# Side-chain substitutions in a minibinder for a DUF4288 protein

The target is a DUF4288 domain-containing protein from Bacillota.

Target sequence: MNQNQRKSSWEWYAVKLLYESIISGNPNPETIDKNYTNTYKTFEESIMLVKAQSFEHAYSIAEKKAKDEEINYLNLYEELVEKKFVDALDCFILIDEKLQSGTELYSRFLHVPKDIPREKVISHYYPETVEEYVVDQNFVLRNRDLNTKSNSK

Starting minibinder: GKKERVRELIEELQEDGEDSKAVVSRLSEIGDLLEELYEEEGDEDYEEVVILISIFFRTVKGSGKLKKFQKKLLNLIIQEAEEVINR

Predicted structure:
Amino acid sequence: MNQNQRKSSWEWYAVKLLYESIISGNPNPETIDKNYTNTYKTFEESIMLVKAQSFEHAYSIAEKKAKDEEINYLNLYEELVEKKFVDALDCFILIDEKLQSGTELYSRFLHVPKDIPREKVISHYYPETVEEYVVDQNFVLRNRDLNTKSNSK
Amino acid sequence: GKKERVRELIEELQEDGEDSKAVVSRLSEIGDLLEELYEEEGDEDYEEVVILISIFFRTVKGSGKLKKFQKKLLNLIIQEAEEVINR
């Protein structure tokens, strides 16, 4: 029997967070070079582990930590960059306290009508993996999964 | 060649990727080399890495050490650059 089953209801939770980099102000014309671009904005998805007593508590801890990591500064072009916490998007409770190869840190169920082919599930939820339709409607600059060794095209 | 020079710059970034000015200098040279490779070979994937470098330049401070999220974006650029030059 696991001796930790009767301690407080503290559990590990994985909270998915979204951040946005907001760039504002006027660039210094003297700093503008051939690398300057004004066509893109950046969001970051990040998964944070927190020890908490409930889903609500886990969101609260993670959101507070995300707010504490907000920052602003001037970039190379003297524009104001603000990294802002946008929202906590999802939360998964870990049952096992031990981190090892094979430990599941995140799980999501997708319930779709039975006639939806797998290709449409992929293109709807993972548009960055579908070459032709992603380019037209859901432009995501990241062209391939960082965790794969296969080419992407 | 150009690809070997890019590999050298990537190794330098992996050994010492903390200082904003040094990182910007090395990425600028990588970007220039990748643009030349794009002109020579026509592979759009070189240009996609150049775009990532441009995005990074808008997120980085003018001086000092890189923040954690900037290091994450740098790591992505390194991985993408390595992929396109080692095909």

All structures and effects on binding described here are computed, and none has been measured.

## Helix 2, helix 4 and the loop after helix 3

Round 1 makes the substitution Asp32Trp in helix 2 of the binder, and predicted affinity is far lower than for the starting design. Asp32 forms a salt bridge with the target's Lys34, whereas the tryptophan variant cannot be placed on the target with confidence. Trading a small carboxylate for a bulky, neutral indole takes away the lysine's charge partner and may also crowd the site. The starting design remains the reference.

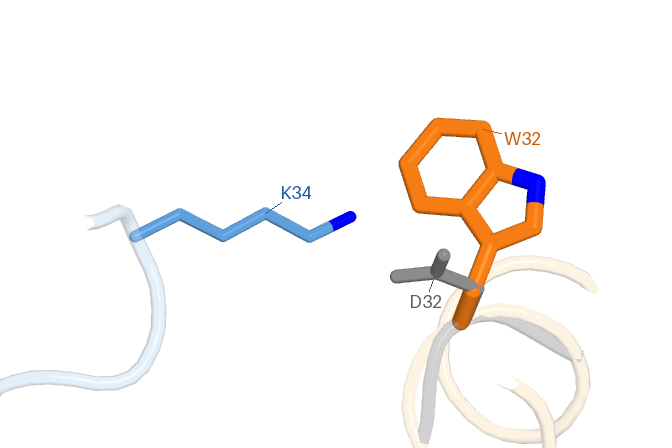
Asp32Trp laid onto the earlier design's pose beside target Lys34, with the old side chain in gray, the new one in orange and the target in blue. Here and below, any dashes link polar atoms that lie close in one sampled model; some don't hold up in repeat predictions, and the text doesn't count them.

Round 2 tries Leu73Phe in helix 4, and the variant is predicted to bind more tightly. Neither side chain keeps a consistent contact with the target, so the contacts do not explain the gain. The larger ring might improve packing within the binder, but that is conjecture. Phe73 is carried forward in the new reference.

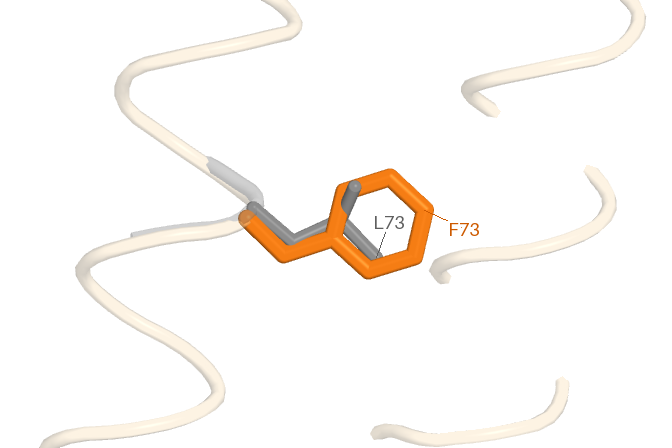
Leu73Phe, with no target residue near enough to be drawn.

In round 3, Val60Ser, in the loop after helix 3, leaves predicted affinity about the same. Valine and serine both make a main-chain hydrogen bond to the backbone of target Leu76. That bond needs no side-chain atoms, which probably explains why a small polar residue can stand in for a branched hydrophobic one. The reference keeps Val60.

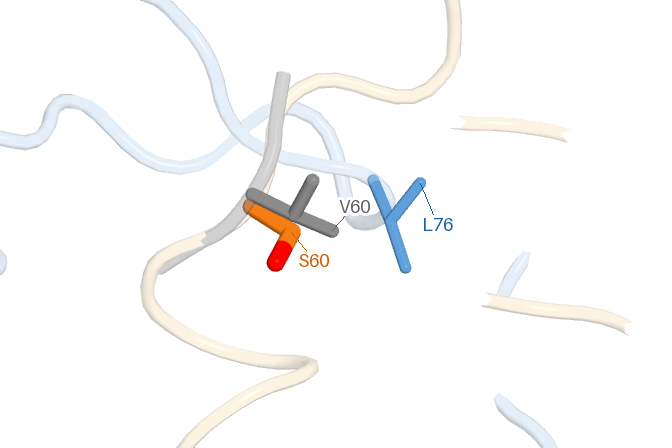
Val60Ser next to target Leu76.

## Helix 3 and the charged residues of helix 4

Round 4 puts Arg58His into helix 3, giving what is expected to be a much weaker binder. Arg58 lies against target Ile23, Tyr36 and Asn38, hydrogen-bonds to the backbone of Thr37 and forms a salt bridge with Glu79, while its own backbone bonds to target Asn75. With histidine, no reliable binding mode emerges. A short, mostly neutral ring seems a poor substitute for a flexible chain that can thread among these residues.

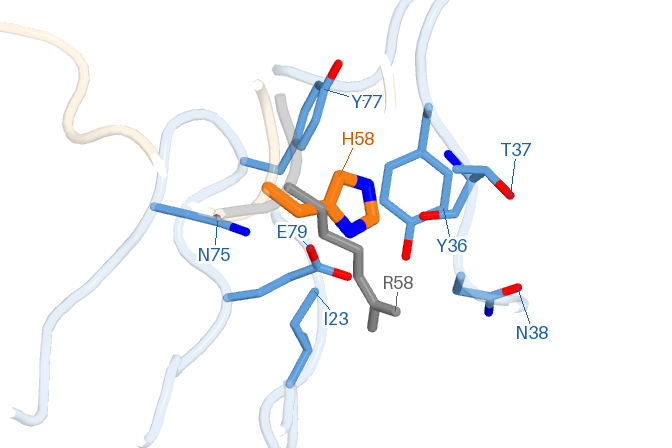
Arg58His among target Ile23, Tyr36, Thr37, Asn38, Asn75, Tyr77 and Glu79.

With Glu83Ser in helix 4, round 5 ranks about level with the reference. The glutamate only grazes target Thr148 and Lys149, and the serine is just as marginal against Asp145 and Leu146. Such a peripheral position appears to contribute little either way, and Glu83 stays.

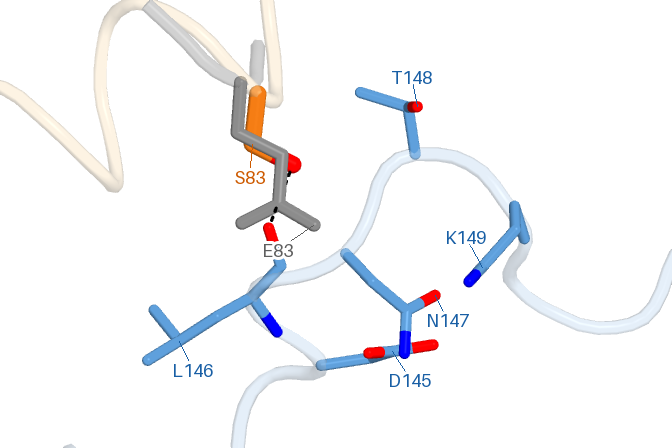
Glu83Ser near the target stretch from Asp145 to Lys149.

Round 6 tests Lys72Arg, also in helix 4, and predicted affinity hardly moves. Arginine preserves the lysine's salt bridge to target Glu44 but sits close to the like charge of target Lys83. Meanwhile, binder Phe69 trades its contact with target Glu44 for one with target Tyr73. Either cation evidently serves the glutamate, and the reference retains lysine.

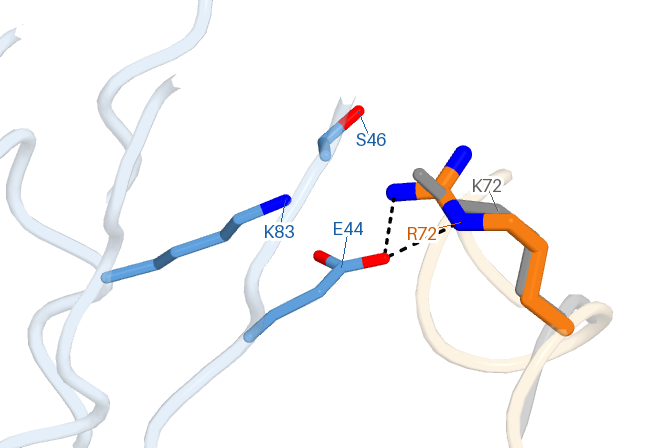
Lys72Arg with target Glu44, Ser46 and Lys83.

Round 7 returns to helix 3 with Arg58Phe, which ranks far worse than the reference. In place of arginine's network with target Thr37, Glu79 and their neighbours, there is no dependable model of the complex. Phenylalanine could in principle offer a hydrophobic face to target Ile23, but its rigid ring has no hydrogen-bonding groups. Taken with histidine, it suggests that rings fit this site badly.

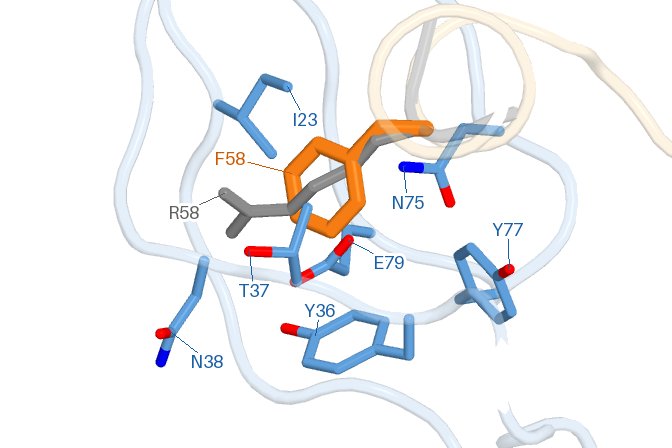
Arg58Phe laid onto the earlier design's pose, with target residues including Ile23, Thr37 and Glu79.

In round 8, the Arg58Asn variant is predicted to bind more weakly. Asparagine keeps the hydrogen bonds to target Thr37 and Asn75 and touches Ile23 and Thr37, but gives up the contacts with Tyr36 and Asn38 and the salt bridge to Glu79. Elsewhere, binder Leu52 picks up target Val140. A small amide is apparently compatible with the site but may be too short to fill it, and Arg58 stays.

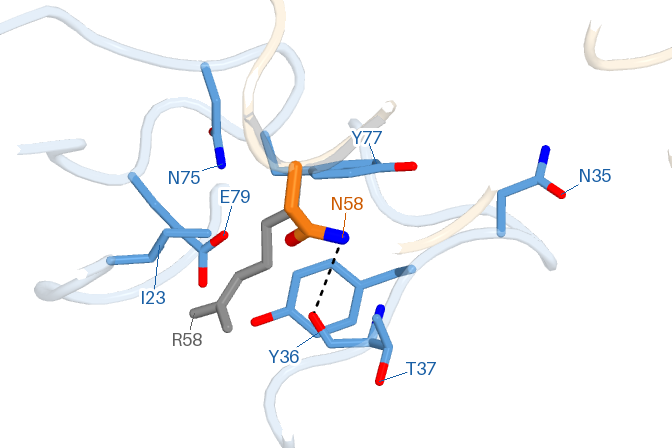
Arg58Asn with target residues including Ile23, Tyr36, Thr37, Asn75 and Glu79.

## The surfaces around target Tyr73, Ile23 and Arg144

Round 9 introduces Lys61Pro in the loop after helix 3, and predicted affinity is higher. Both residues rest against target Tyr73. Proline restricts the backbone, so it may hold the loop in a shape suited to binding while presenting a compact nonpolar ring to the tyrosine. Farther off, binder Asp45 gains a salt bridge with target Arg144, and binder Arg87 comes close to that same positive charge, so the effect may not be purely local. The reference now carries Pro61 along with Phe73.

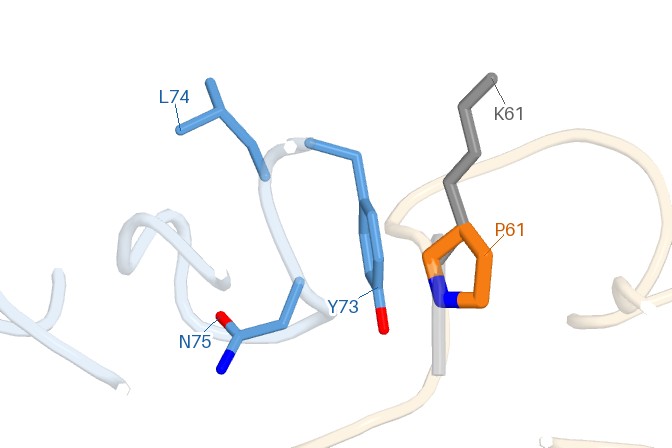
Lys61Pro beside target Tyr73, Leu74 and Asn75.

Round 10 changes the binder's C-terminal residue with Arg87Tyr, and the variant is predicted to bind about as tightly as the reference. The like-charge encounter with target Arg144 disappears, and tyrosine finds no lasting partner. The binder also shifts: its Asp45 and Glu80 lose their salt bridges to Arg144, Glu80 moves onto target Leu146, and its Lys72 approaches target Lys83. Any relief from repulsion may be offset by these changes, and the substitution is not kept.

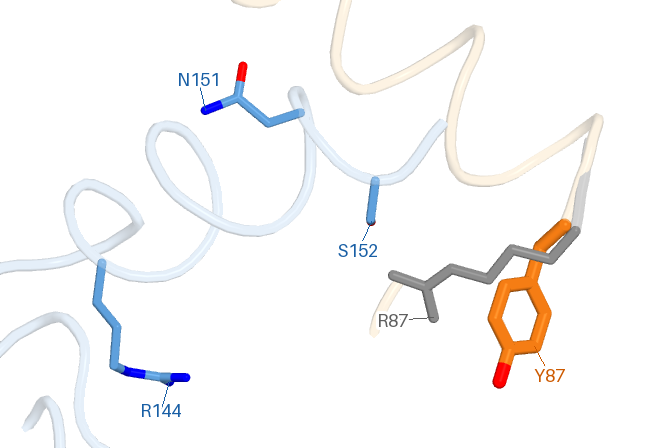
Arg87Tyr with target Arg144, Asn151 and Ser152.

Arg58Gln, in round 11, leaves predicted affinity essentially unchanged. Glutamine touches target Ile23 and Thr37 and keeps the hydrogen bonds to Thr37 and Asn75, without arginine's contacts to Tyr36, Asn38 and Tyr77 or its salt bridge to Glu79. The positive charge therefore looks dispensable. Asparagine makes the same contacts yet ranks worse, so glutamine's extra methylene may let it reach them more comfortably, although the two are tested on different references. Arg58 remains in place.

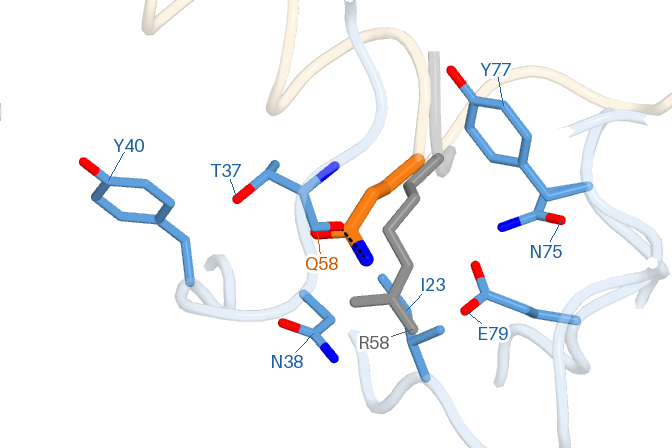
Arg58Gln with target residues including Ile23, Thr37, Asn75 and Glu79.

Round 12 makes Val84Ala in helix 4, and the design ranks about the same. Valine only brushes target Arg144, and alanine has no persistent contact. Binder Glu35 gains a salt bridge to target Lys34, while binder Arg58 loses touch with target Tyr36, Tyr77 and the Thr37 backbone. These distant changes either balance or matter little, and the reference keeps Val84.

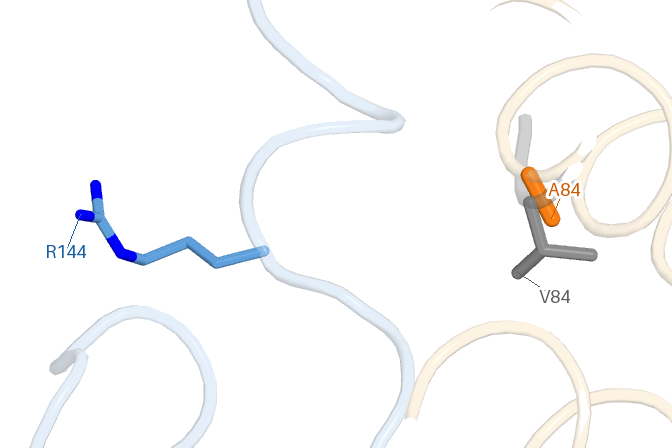
Val84Ala near target Arg144.

Round 13 reverses a charge with Arg87Glu, with no appreciable change in predicted affinity. One might expect glutamate to turn repulsion from target Arg144 into attraction, but it forms no stable contact, and binder Glu80 loses its packing and salt bridge with that arginine. The chain end may be too mobile to profit from a complementary charge. Arg87 stays.

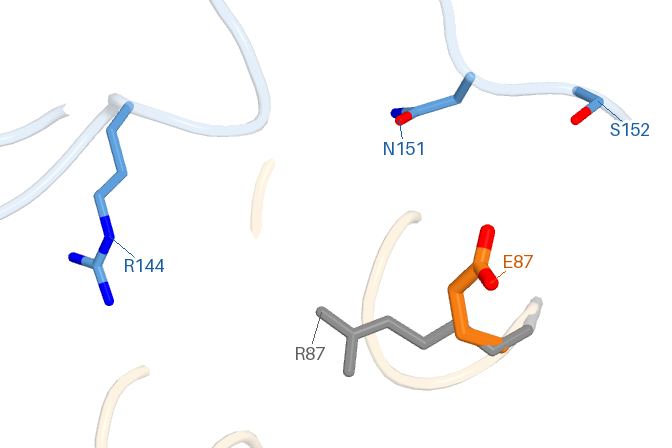
Arg87Glu with target Arg144, Asn151 and Ser152.

## Along helix 3

Round 14 places Thr59Leu at the end of helix 3, and the result is expected to be a stronger binder. The backbone hydrogen bond to target Tyr73 survives, and leucine additionally reaches Thr42 on a target strand. The longer, nonpolar side chain plausibly covers this surface better than threonine can. The gain comes even though binder Asp45 and Glu80 lose their salt bridges to target Arg144, which suggests those pairs are not essential. Leu59 joins the reference.

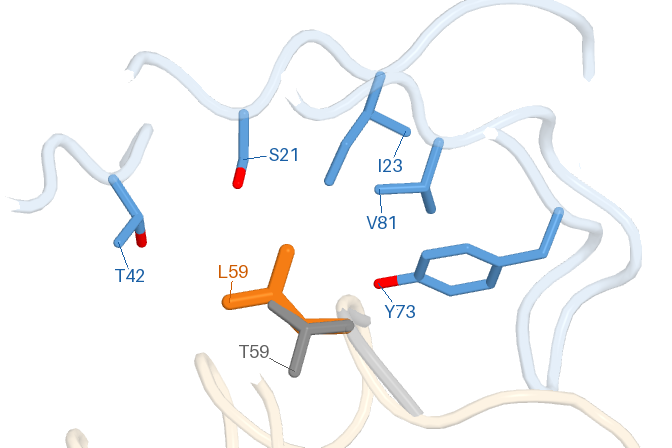
Thr59Leu with target Ser21, Ile23, Thr42, Tyr73 and Val81.

In round 15, Glu48Asp, earlier in the same helix, ranks on a par with the reference. Neither acid engages the target consistently, so shortening the side chain while keeping its charge presumably leaves the interface undisturbed. Glu48 is retained.

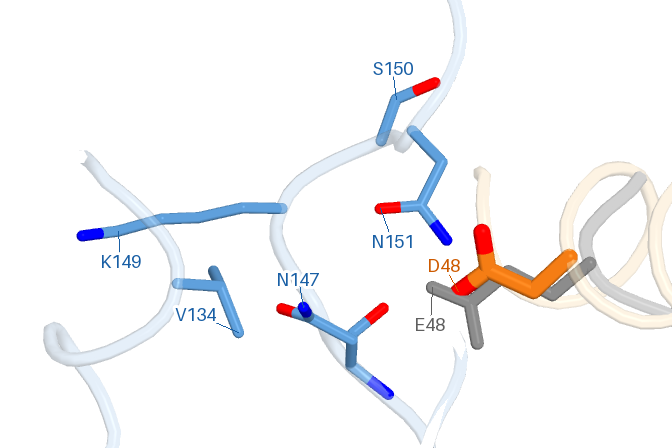
Glu48Asp with target Val134, Asn147, Lys149, Ser150 and Asn151.

Round 16 tries Arg58Lys, and the variant is predicted to bind about equally well. Like arginine, lysine lies against target Ile23, Tyr36 and Tyr77, pairs with Glu79 and bonds through its backbone to Asn75. It also touches target Thr37 and hydrogen-bonds to Tyr36, Asn38 and the Thr37 backbone, while binder Ser54 adds a bond to target Asn35. The extra bonds bring no clear advantage, perhaps because polar groups must give up water to form them. The reference keeps Arg58.

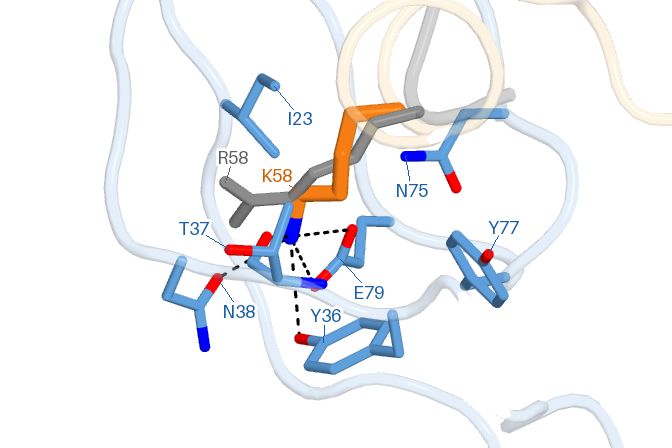
Arg58Lys among target Ile23, Tyr36, Thr37, Asn38, Asn75, Tyr77 and Glu79.

## The interface as a whole

The best design is Thr59Leu/Lys61Pro/Leu73Phe. Its predicted affinity is far higher than that of the starting design, and its interface is modelled with confidence.

Final sequence: GKKERVRELIEELQEDGEDSKAVVSRLSEIGDLLEELYEEEGDEDYEEVVILISIFFRLVPGSGKLKKFQKKFLNLIIQEAEEVINR

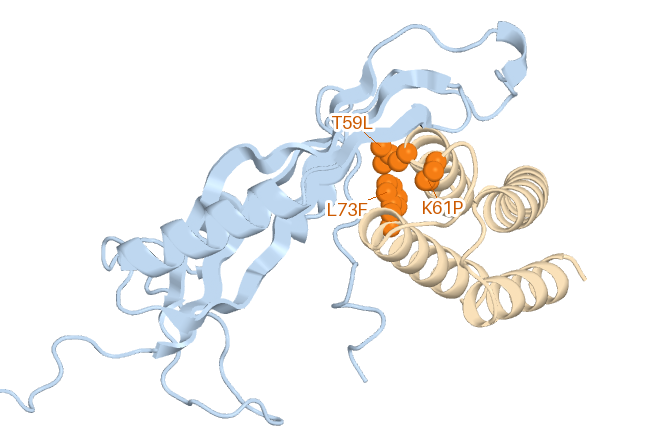
The final complex, with the target in pale blue, the binder in pale orange and the side chains of Leu59, Pro61 and Phe73 as orange spheres.

The predictions favor an interface built on helix 3 and the loop after it. Binder Ile51, Leu52 and Ile55 cover the patch formed by target Tyr40 and Leu141, while binder Phe57 meets target Asn35, Leu76 and Tyr77, although none of these positions is varied here. Position 58 does best with a long, flexible side chain ending in a polar group: arginine, lysine and glutamine are comparable. Leucine is preferred to threonine at 59, against target Thr42, and proline to lysine at 61, against target Tyr73. Binder residues 60 and 62 bond backbone to backbone with target Leu76 and Leu74, and position 60 accepts valine or serine.

Around this core, the models favor keeping aspartate at binder position 32 for target Lys34, either lysine or arginine at 72 for target Glu44, and phenylalanine at binder position 73, despite its lack of a steady target contact. The substitutions tried at 48, 83, 84 and 87 make little difference. The choices to avoid, on these predictions, are tryptophan at 32, a ring at 58 and, less severely, the short asparagine at 58.